The N-terminal domain-containing DjlA co-chaperone protein from Gammaproteobacteria poses a problem of mixed chemistry. Its largely helical site is crowded with aspartate and glutamate, interspersed with nonpolar side chains and bordered by a loop. A binder must cover the nonpolar surface while compensating the polar groups that it takes out of water.

Target sequence: MKTETLDVIVKIAACVCGKDGIISQMEEESIYNTITSKSSNYTLEFFNKAIDDFFDENLQLEDYLEKVKILGIHEFVIYLCEVSASADGLDIKENIALNKVKLILGDKL

Starting sequence of the 72-residue minibinder: PSEEEKKEEYIERKANEVIEFILKNKNDPDWYKKAKEMIKKIKKEAGKMTQIEAYLLRRAMQVQYVIRKEQQ

The two are predicted to dock like this:
């Protein structure tokens, strides 16, 4: 999977986890570990830049989802968001964001 | 105390300085740009950062993000 695609996937997970602009250390570690278990060429330096860019870009979850909607990776994106948001307990805002990911990316099961 | 622990403490202190700057100067129309430059300088001085070091600095970016959203 291309690094540019992985950067967007990280940002999607950041949107889901980042209620009110805060992503916990446990959530960040979960995102990183899940991404690198899938793609061994994704470095910590790439991850740190992607997360930093997420906070600087101030885009909406929908904006990032449109970038990957046609790539056929929705199962991995949904899985990553579920695992990372649940890392320290899934709250209501995170659950709402997760359902939005499933709605936009999932056309069926 | 290891060299890694000393670097973590340094980065945490620098991140707190940025946070204090933001909270003190959020009514300055240039505050966002100035905070961004402060963070850029810290990254340059820190070089390669571990996951925890990057997280500590990212606290300042999170404050920057929250304040920016409140002003929009």
């Amino acid at each position: 999977m291309k690094t540019e695609t992985l950067d967007v996937i990280v940002k999607i997970a950041a949107c889901v986890c980042g209620k009110d602009g805060i992503i916990s250390q446990m959530e960040e570690e979960s995102i990183y570990n899940t991404i690198t278990s899938k793609s061994s060429n994704y470095t910590l330096e790439f991850f740190n830049k992607a997360i930093d860019d997420f906070f600087d870009e101030n885009l909406q979850l929908e904006d990032y989802l449109e970038k990957v909607k046609i790539l056929g990776i929705h199962e991995f994106v949904i899985y990553l968001c579920e695992v990372s948001a649940s890392a320290d307990g899934l709250d209501i805002k995170e659950n709402i964001a997760l359902n939005k990911v499933k709605l936009i990316l999932g056309d069926k099961l | 105390p290891s060299e890694e622990e000393k670097k973590e403490e340094y980065i945490e202190r620098k991140a707190n300085e940025v946070i204090e700057f933001i909270l003190k100067n959020k009514n300055d129309p240039d505050w966002y740009k100035k905070a961004k430059e402060m963070i850029k300088k810290i990254k340059k001085e820190a070089g390669k950062m571990t996951q925890i070091e990057a997280y500590l600095l990212r606290r300042a970016m999170q404050v920057q993000y929250v304040i920016r959203k409140e002003q929009q």

All structures and binding effects described here are inferred by computation, and none has been measured. Each design alters the parent sequence, meaning the best binder so far, and its changes carry forward only if it improves on that parent.

## Design 1: Positions 48 and 61

Lys48→Arg with Met61→Lys gives a poorer predicted binder. In the parent, loop residue Lys48 forms a salt bridge with target Glu45, and Met61 in helix 3 rests against target Asp52. The variant cannot be placed reliably on the target, so its contacts offer no explanation.

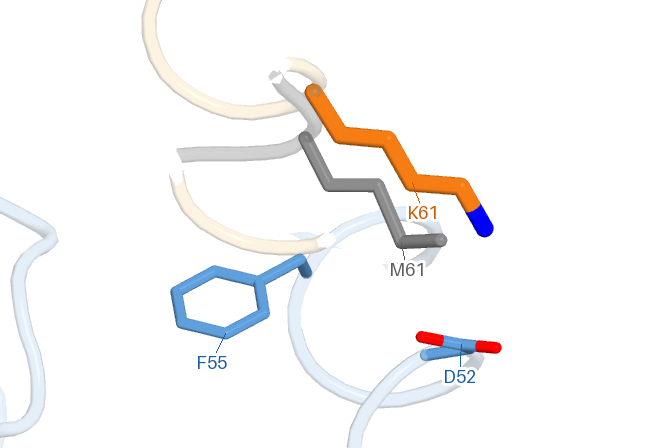
Met61→Lys is shown with the old side chain in gray, the new one in orange, and target Asp52 and Phe55 in blue. Dashes in these pictures mark polar contacts in a single prediction; the text counts only contacts that most of the models share.

## Design 2: Positions 58 and 66

Predicted affinity falls with Arg58→Phe and Val66→Ile, both in helix 3. Arg58 pairs with target Glu28 and Asp52, hydrogen-bonds to target Asn48 and lies against target Ile51 and Phe55, while Val66 touches target Gly21. No dependable binding geometry emerges for the variant. Phenylalanine's lack of charge and hydrogen-bond donors is a plausible cause, although Ile66 may contribute.

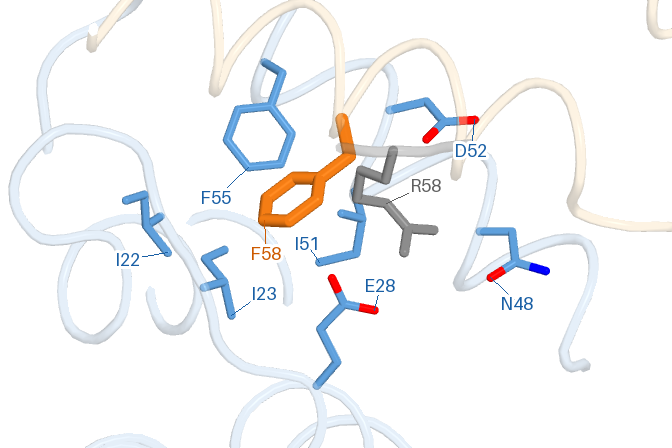
Arg58→Phe is overlaid on the parent's pose, near target Glu28, Asn48, Ile51, Asp52 and Phe55.

## Design 3: Positions 51 and 61

With Gln51→Leu and Met61→Leu in helix 3, the modelled interface improves. Leu51 keeps the glutamine's contacts with target Glu29 and Leu44 and adds target Tyr32 and Phe47. Leu61 stays against target Asp52 and also reaches target Phe55. Greater burial of aromatic surface probably helps, though the credit cannot be divided. Both leucines enter the parent sequence.

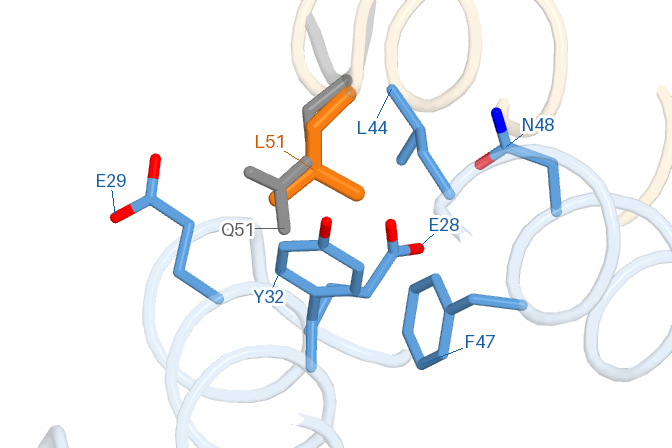
Gln51→Leu is shown among target Glu29, Tyr32, Leu44 and Phe47.

## Design 4: Positions 52 and 55

Ile52→Thr and Tyr55→Trp, in helix 3, leave predicted affinity about level. Ile52 only grazes target Gln25, whereas threonine hydrogen-bonds to it. Tryptophan retains the tyrosine's packing against target Gln25 and Glu28, adding contact with target Ser24 and a hydrogen bond to the backbone of target Ile23. These additions bring no clear benefit, and the parent stands.

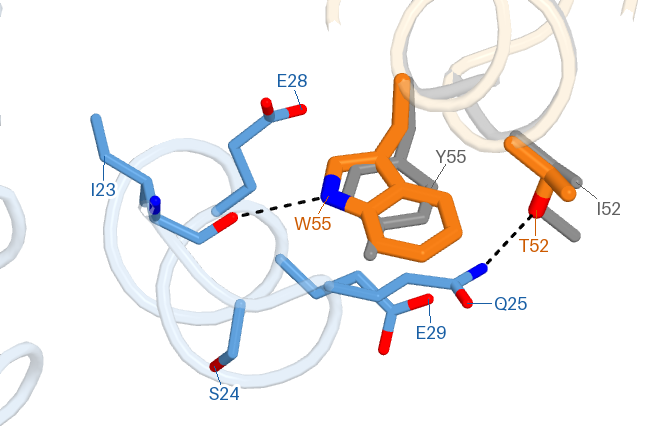
Tyr55→Trp and Ile52→Thr appear beside target Ile23, Ser24, Gln25 and Glu28.

## Design 5: Positions 58, 65 and 69

Arg58→Met, Tyr65→Phe and Lys69→Arg are expected to reduce affinity greatly. Along the parent's helix 3, Tyr65 lies against target Gly21, Phe55 and Asn58, and Lys69 brushes target Asn58 and Gln60. The variant finds no reliable placement. Methionine resembles arginine's flexible stem but cannot form its salt bridges, a likely liability that this combination does not isolate.

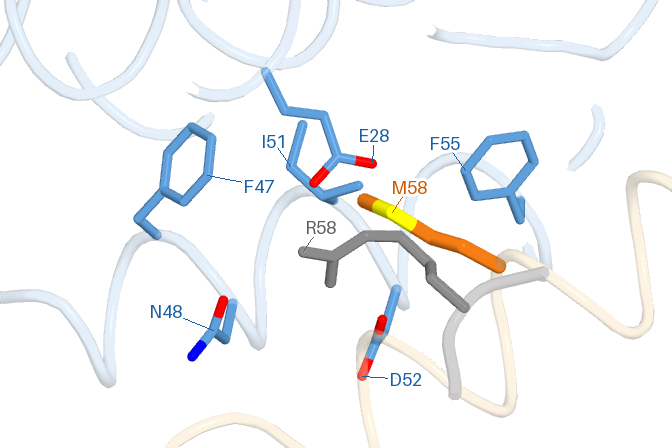
Arg58→Met is superimposed on the parent's pose, with target Glu28, Asn48, Asp52 and Phe55.

## Design 6: Positions 58 and 69

Arg58→Lys with Lys69→Val makes a far poorer predicted binder, whose position on the target is again uncertain. Lysine preserves the charge but lacks the broad guanidinium group with which arginine engages target Glu28, Asp52 and Asn48 together. Since Lys69 makes only marginal contact, the result suggests that charge alone is insufficient at position 58.

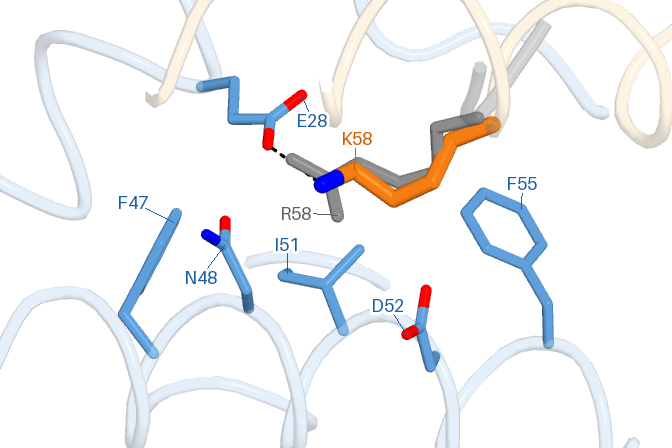
Arg58→Lys is drawn with target Glu28, Asn48, Ile51 and Asp52.

## Design 7: Positions 66 and 69

The modelled interface deteriorates with Val66→Pro and Lys69→Leu. Valine's packing against target Gly21 gives way to a glancing contact with target Asp20, and Leu69 has no steady partner. Binder Leu61 loses target Asp52, and binder Arg68 loses its hydrogen bond to the backbone of target Asp56, although binder Arg58 gains packing against that same Asp52. Proline lacks a backbone NH and may distort helix 3, which could explain these distant effects.

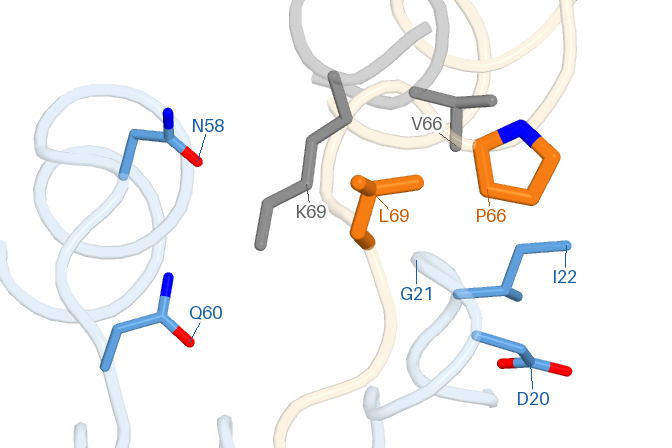
Val66→Pro and Lys69→Leu are shown near target Asp20, Gly21, Asn58 and Gln60.

## Design 8: Positions 52 and 55

Pairing Ile52→Val with Tyr55→Trp yields a comparable predicted binder. Valine, like isoleucine, scarcely reaches target Gln25. Trp55 again adds target Ser24 and the hydrogen bond to target Ile23, and binder Gln62 gains contact with target Gly21. A new hydrogen bond often just replaces one to water, which may be why little is gained.

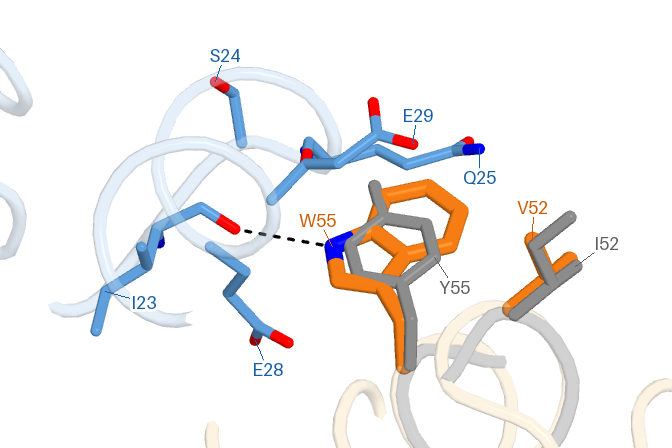
Tyr55→Trp and Ile52→Val are drawn with target Ile23, Ser24, Gln25 and Glu28.

## Design 9: Positions 51, 61 and 69

Leu51→Ile, Leu61→Lys and Lys69→Arg lower predicted affinity. Isoleucine, which branches closer to the backbone, no longer reaches target Phe47. Lys61 keeps the leucine's packing and adds a salt bridge to target Asp56, but binder Lys36 and Arg68 lose their bonds to that residue. Arg69 hydrogen-bonds to the backbone of target Lys19 and Asp20. The new polar contacts apparently fail to repay the losses.

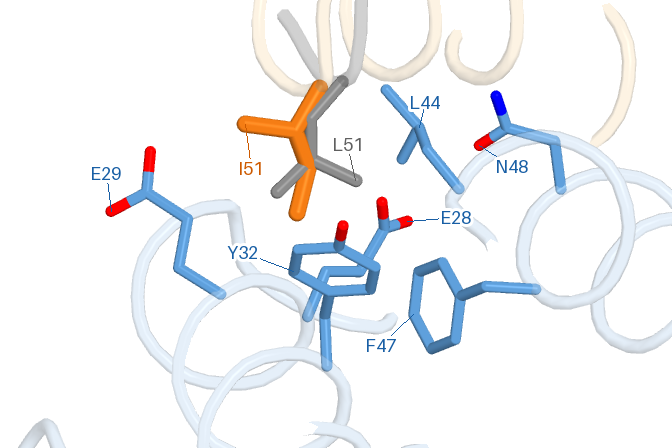
Leu51→Ile appears among target Glu29, Tyr32, Leu44 and Phe47.

## Design 10: Position 52

Ile52→Thr alone leaves predicted affinity essentially unchanged. A faint contact with target Gln25 again becomes a hydrogen bond, but this isolated test shows no clear advantage in the exchange.

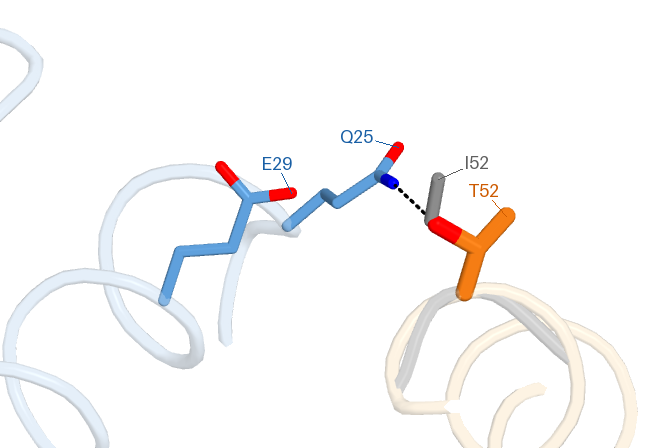
Ile52→Thr is shown beside target Gln25 and Glu29.

## Design 11: Positions 55 and 62

Tyr55→Leu and Gln62→Lys produce a poorer predicted binder. Leu55 still meets target Gln25 and Glu28. In helix 3, Lys62 preserves the glutamine's hydrogen bond to the backbone of target Ile23 and its contact with target Phe55, and adds a salt bridge to target Glu28. However, binder Leu51 loses target Tyr32. Removing the ring may shift the helix, or the lysine may compete with binder Arg58 for the glutamate.

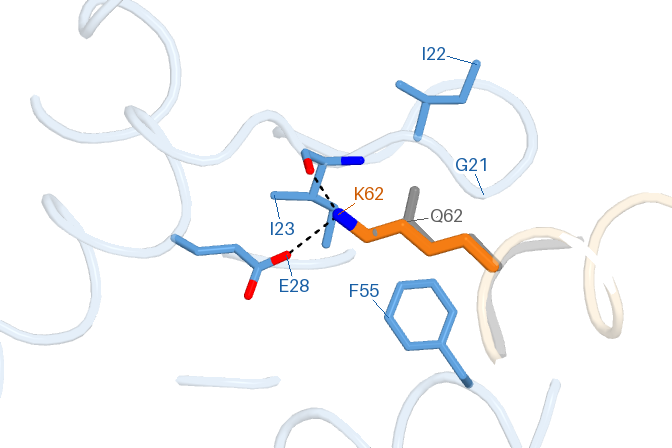
Gln62→Lys is drawn with target Ile23, Glu28 and Phe55.

## Design 12: Positions 20 and 62

Predicted affinity rises with Glu20→Ala and Gln62→Ser. Serine gives up the glutamine's contacts with target Ile23 and Phe55 and hydrogen-bonds to the backbone of target Gly21. A short polar side chain may suit this loop because it has little freedom to lose. Position 20, in helix 1, has no stable target contact before or after, though alanine could stabilize the helix. Both changes carry forward.

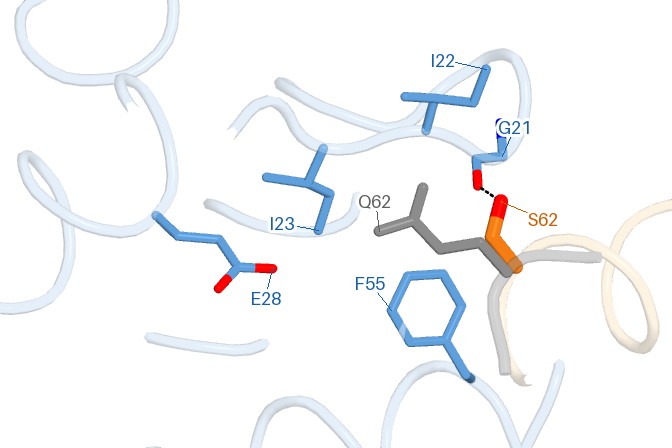
Gln62→Ser appears near target Gly21, Ile23 and Phe55.

## Design 13: Position 55

Tyr55→Arg is expected to reduce affinity. Arginine keeps contact with target Gln25 and Glu28 and forms a salt bridge to the latter, but loses target Ser24, while binder Leu51 loses target Tyr32. Leucine at position 55 was accompanied by the same loss of Tyr32, suggesting that an aromatic ring helps seat the helix.

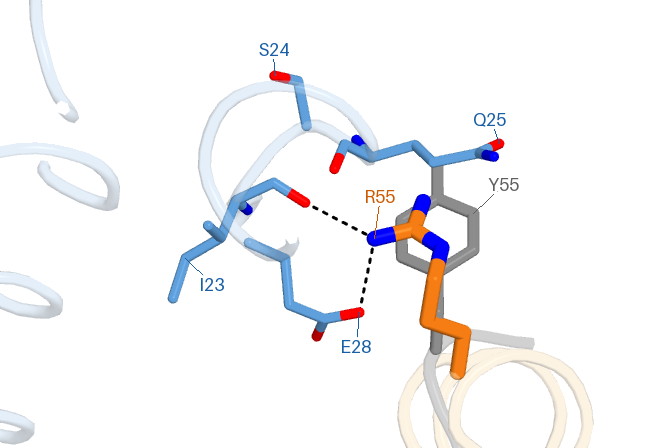
Tyr55→Arg is shown with target Ser24, Gln25 and Glu28.

## Design 14: Positions 55 and 64

Tyr55→Trp with Gln64→Met gives a better predicted binder and becomes the parent sequence. Tryptophan maintains the tyrosine's packing and adds its hydrogen bond to target Ile23. In helix 3, Gln64 bonds to the backbone of target Phe55, whereas Met64 has no lasting target contact. Binder Arg68 now bonds to that backbone, and binder Arg58 gains packing against target Asp52. Because the earlier tryptophan designs were neutral, the gain may depend on Met64 or on the altered parent.

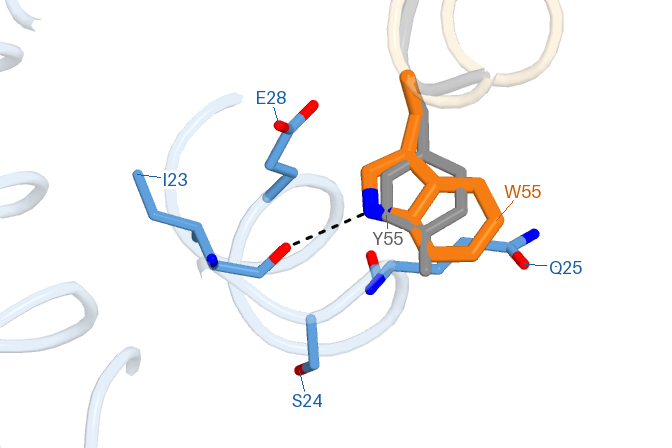
Tyr55→Trp appears beside target Ile23, Ser24, Gln25 and Glu28.

## Design 15: Positions 22 and 52

The modelled interface holds about steady with Ile22→Val and Ile52→Thr. Neither side chain at position 22, in helix 1, consistently touches the target. Thr52 makes its usual hydrogen bond to target Gln25, and the parent is retained.

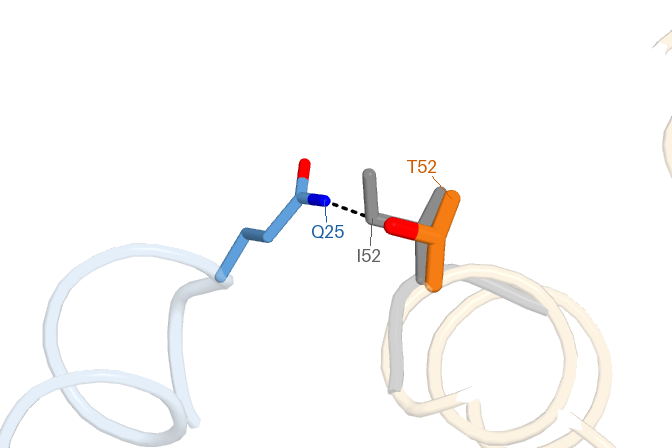
Ile52→Thr is drawn next to target Gln25.

## Design 16: Positions 6, 39 and 52

Lys6→Leu, Ile39→Val and Ile52→Thr are expected to enhance affinity, and all are kept. Positions 6 and 39, in helices 1 and 2, make no steady target contact in either form, while Thr52 bonds to target Gln25 just as it did in neutral designs. The contacts do not explain this gain, which might arise within the binder's own fold.

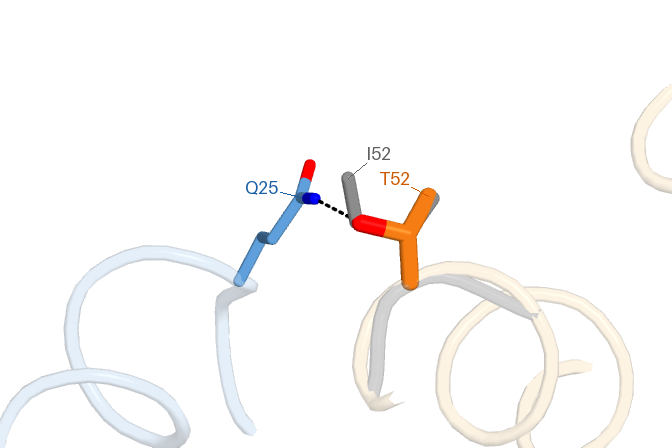
Ile52→Thr is shown with target Gln25.

## Design 17: Position 54

With Ala54→Gly, predicted affinity rises, and glycine joins the parent sequence. Removing the methyl group from helix 3 leaves only slight contact with target Asn48, while binder Arg58 gains packing against target Glu28. Glycine usually costs helix stability, but here the freed space may let the arginine settle more favorably.

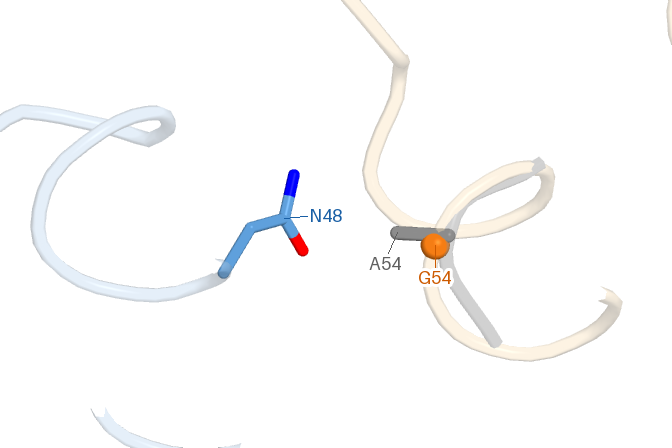
Ala54→Gly appears beside target Asn48.

## Design 18: Positions 36 and 58

The modelled interface deteriorates sharply with Lys36→Met and Arg58→Gln. In the parent, Lys36 in helix 2 pairs with target Asp56, and Arg58 with target Glu28 and Asp52. The variant has no trustworthy binding geometry. Removing these positive charges opposite an acidic surface is the probable cause, though their separate effects are unknown.

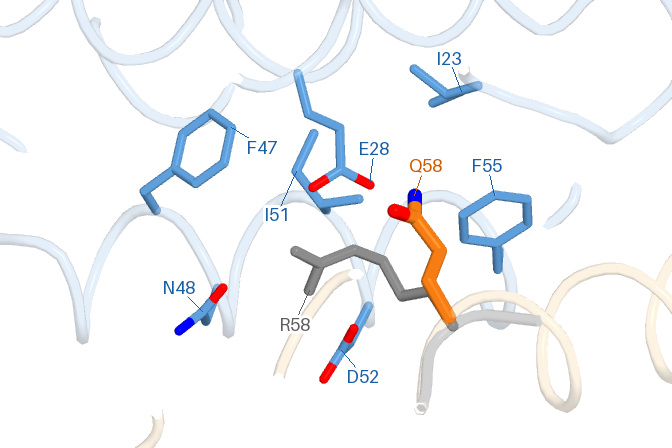
Arg58→Gln is overlaid on the parent's pose, near target Glu28, Asn48, Asp52 and Phe55.

## What the target asks of a binder

Design 17 is the best overall and a far better predicted binder than the start, with a confidently modelled interface. It carries Lys6→Leu, Glu20→Ala, Ile39→Val, Gln51→Leu, Ile52→Thr, Ala54→Gly, Tyr55→Trp, Met61→Leu, Gln62→Ser and Gln64→Met.

Final sequence: PSEEELKEEYIERKANEVIAFILKNKNDPDWYKKAKEMVKKIKKEAGKMTLTEGWLLRRALSVMYVIRKEQQ

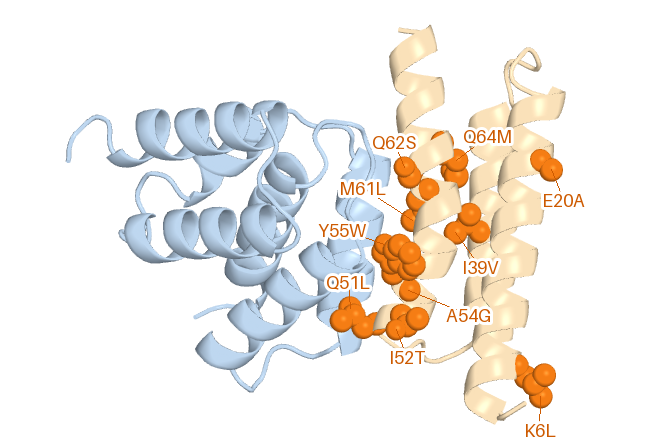
The final complex shows the target in pale blue and the binder in pale orange, with side chains that differ from the start as orange spheres.

The predictions favor an interface carried by helix 3 and centered on binder Arg58, which combines salt bridges, hydrogen bonding and nonpolar packing. Every design replacing it fares worse, although each also contains other changes. Around it, they favor leucine at binder position 51 against target Tyr32, Leu44 and Phe47, leucine at 61 against target Phe55, and an aromatic ring at binder position 55. Small residues suit positions 54 and 62, with glycine beside target Asn48 and serine at the target's loop. Binder Tyr65 covers target Gly21 and Phe55, while binder Tyr32, Lys36, Lys43 and Arg68 supply polar partners for target Asp52 and Asp56.

The predictions argue against losing the ring at binder position 55 and, less directly, against proline in helix 3 or isoleucine at 51. They also give no support to adding positive charge merely because the target is acidic: designs with new salt bridges from binder positions 55, 61 or 62 all lose contacts elsewhere and have lower predicted affinity.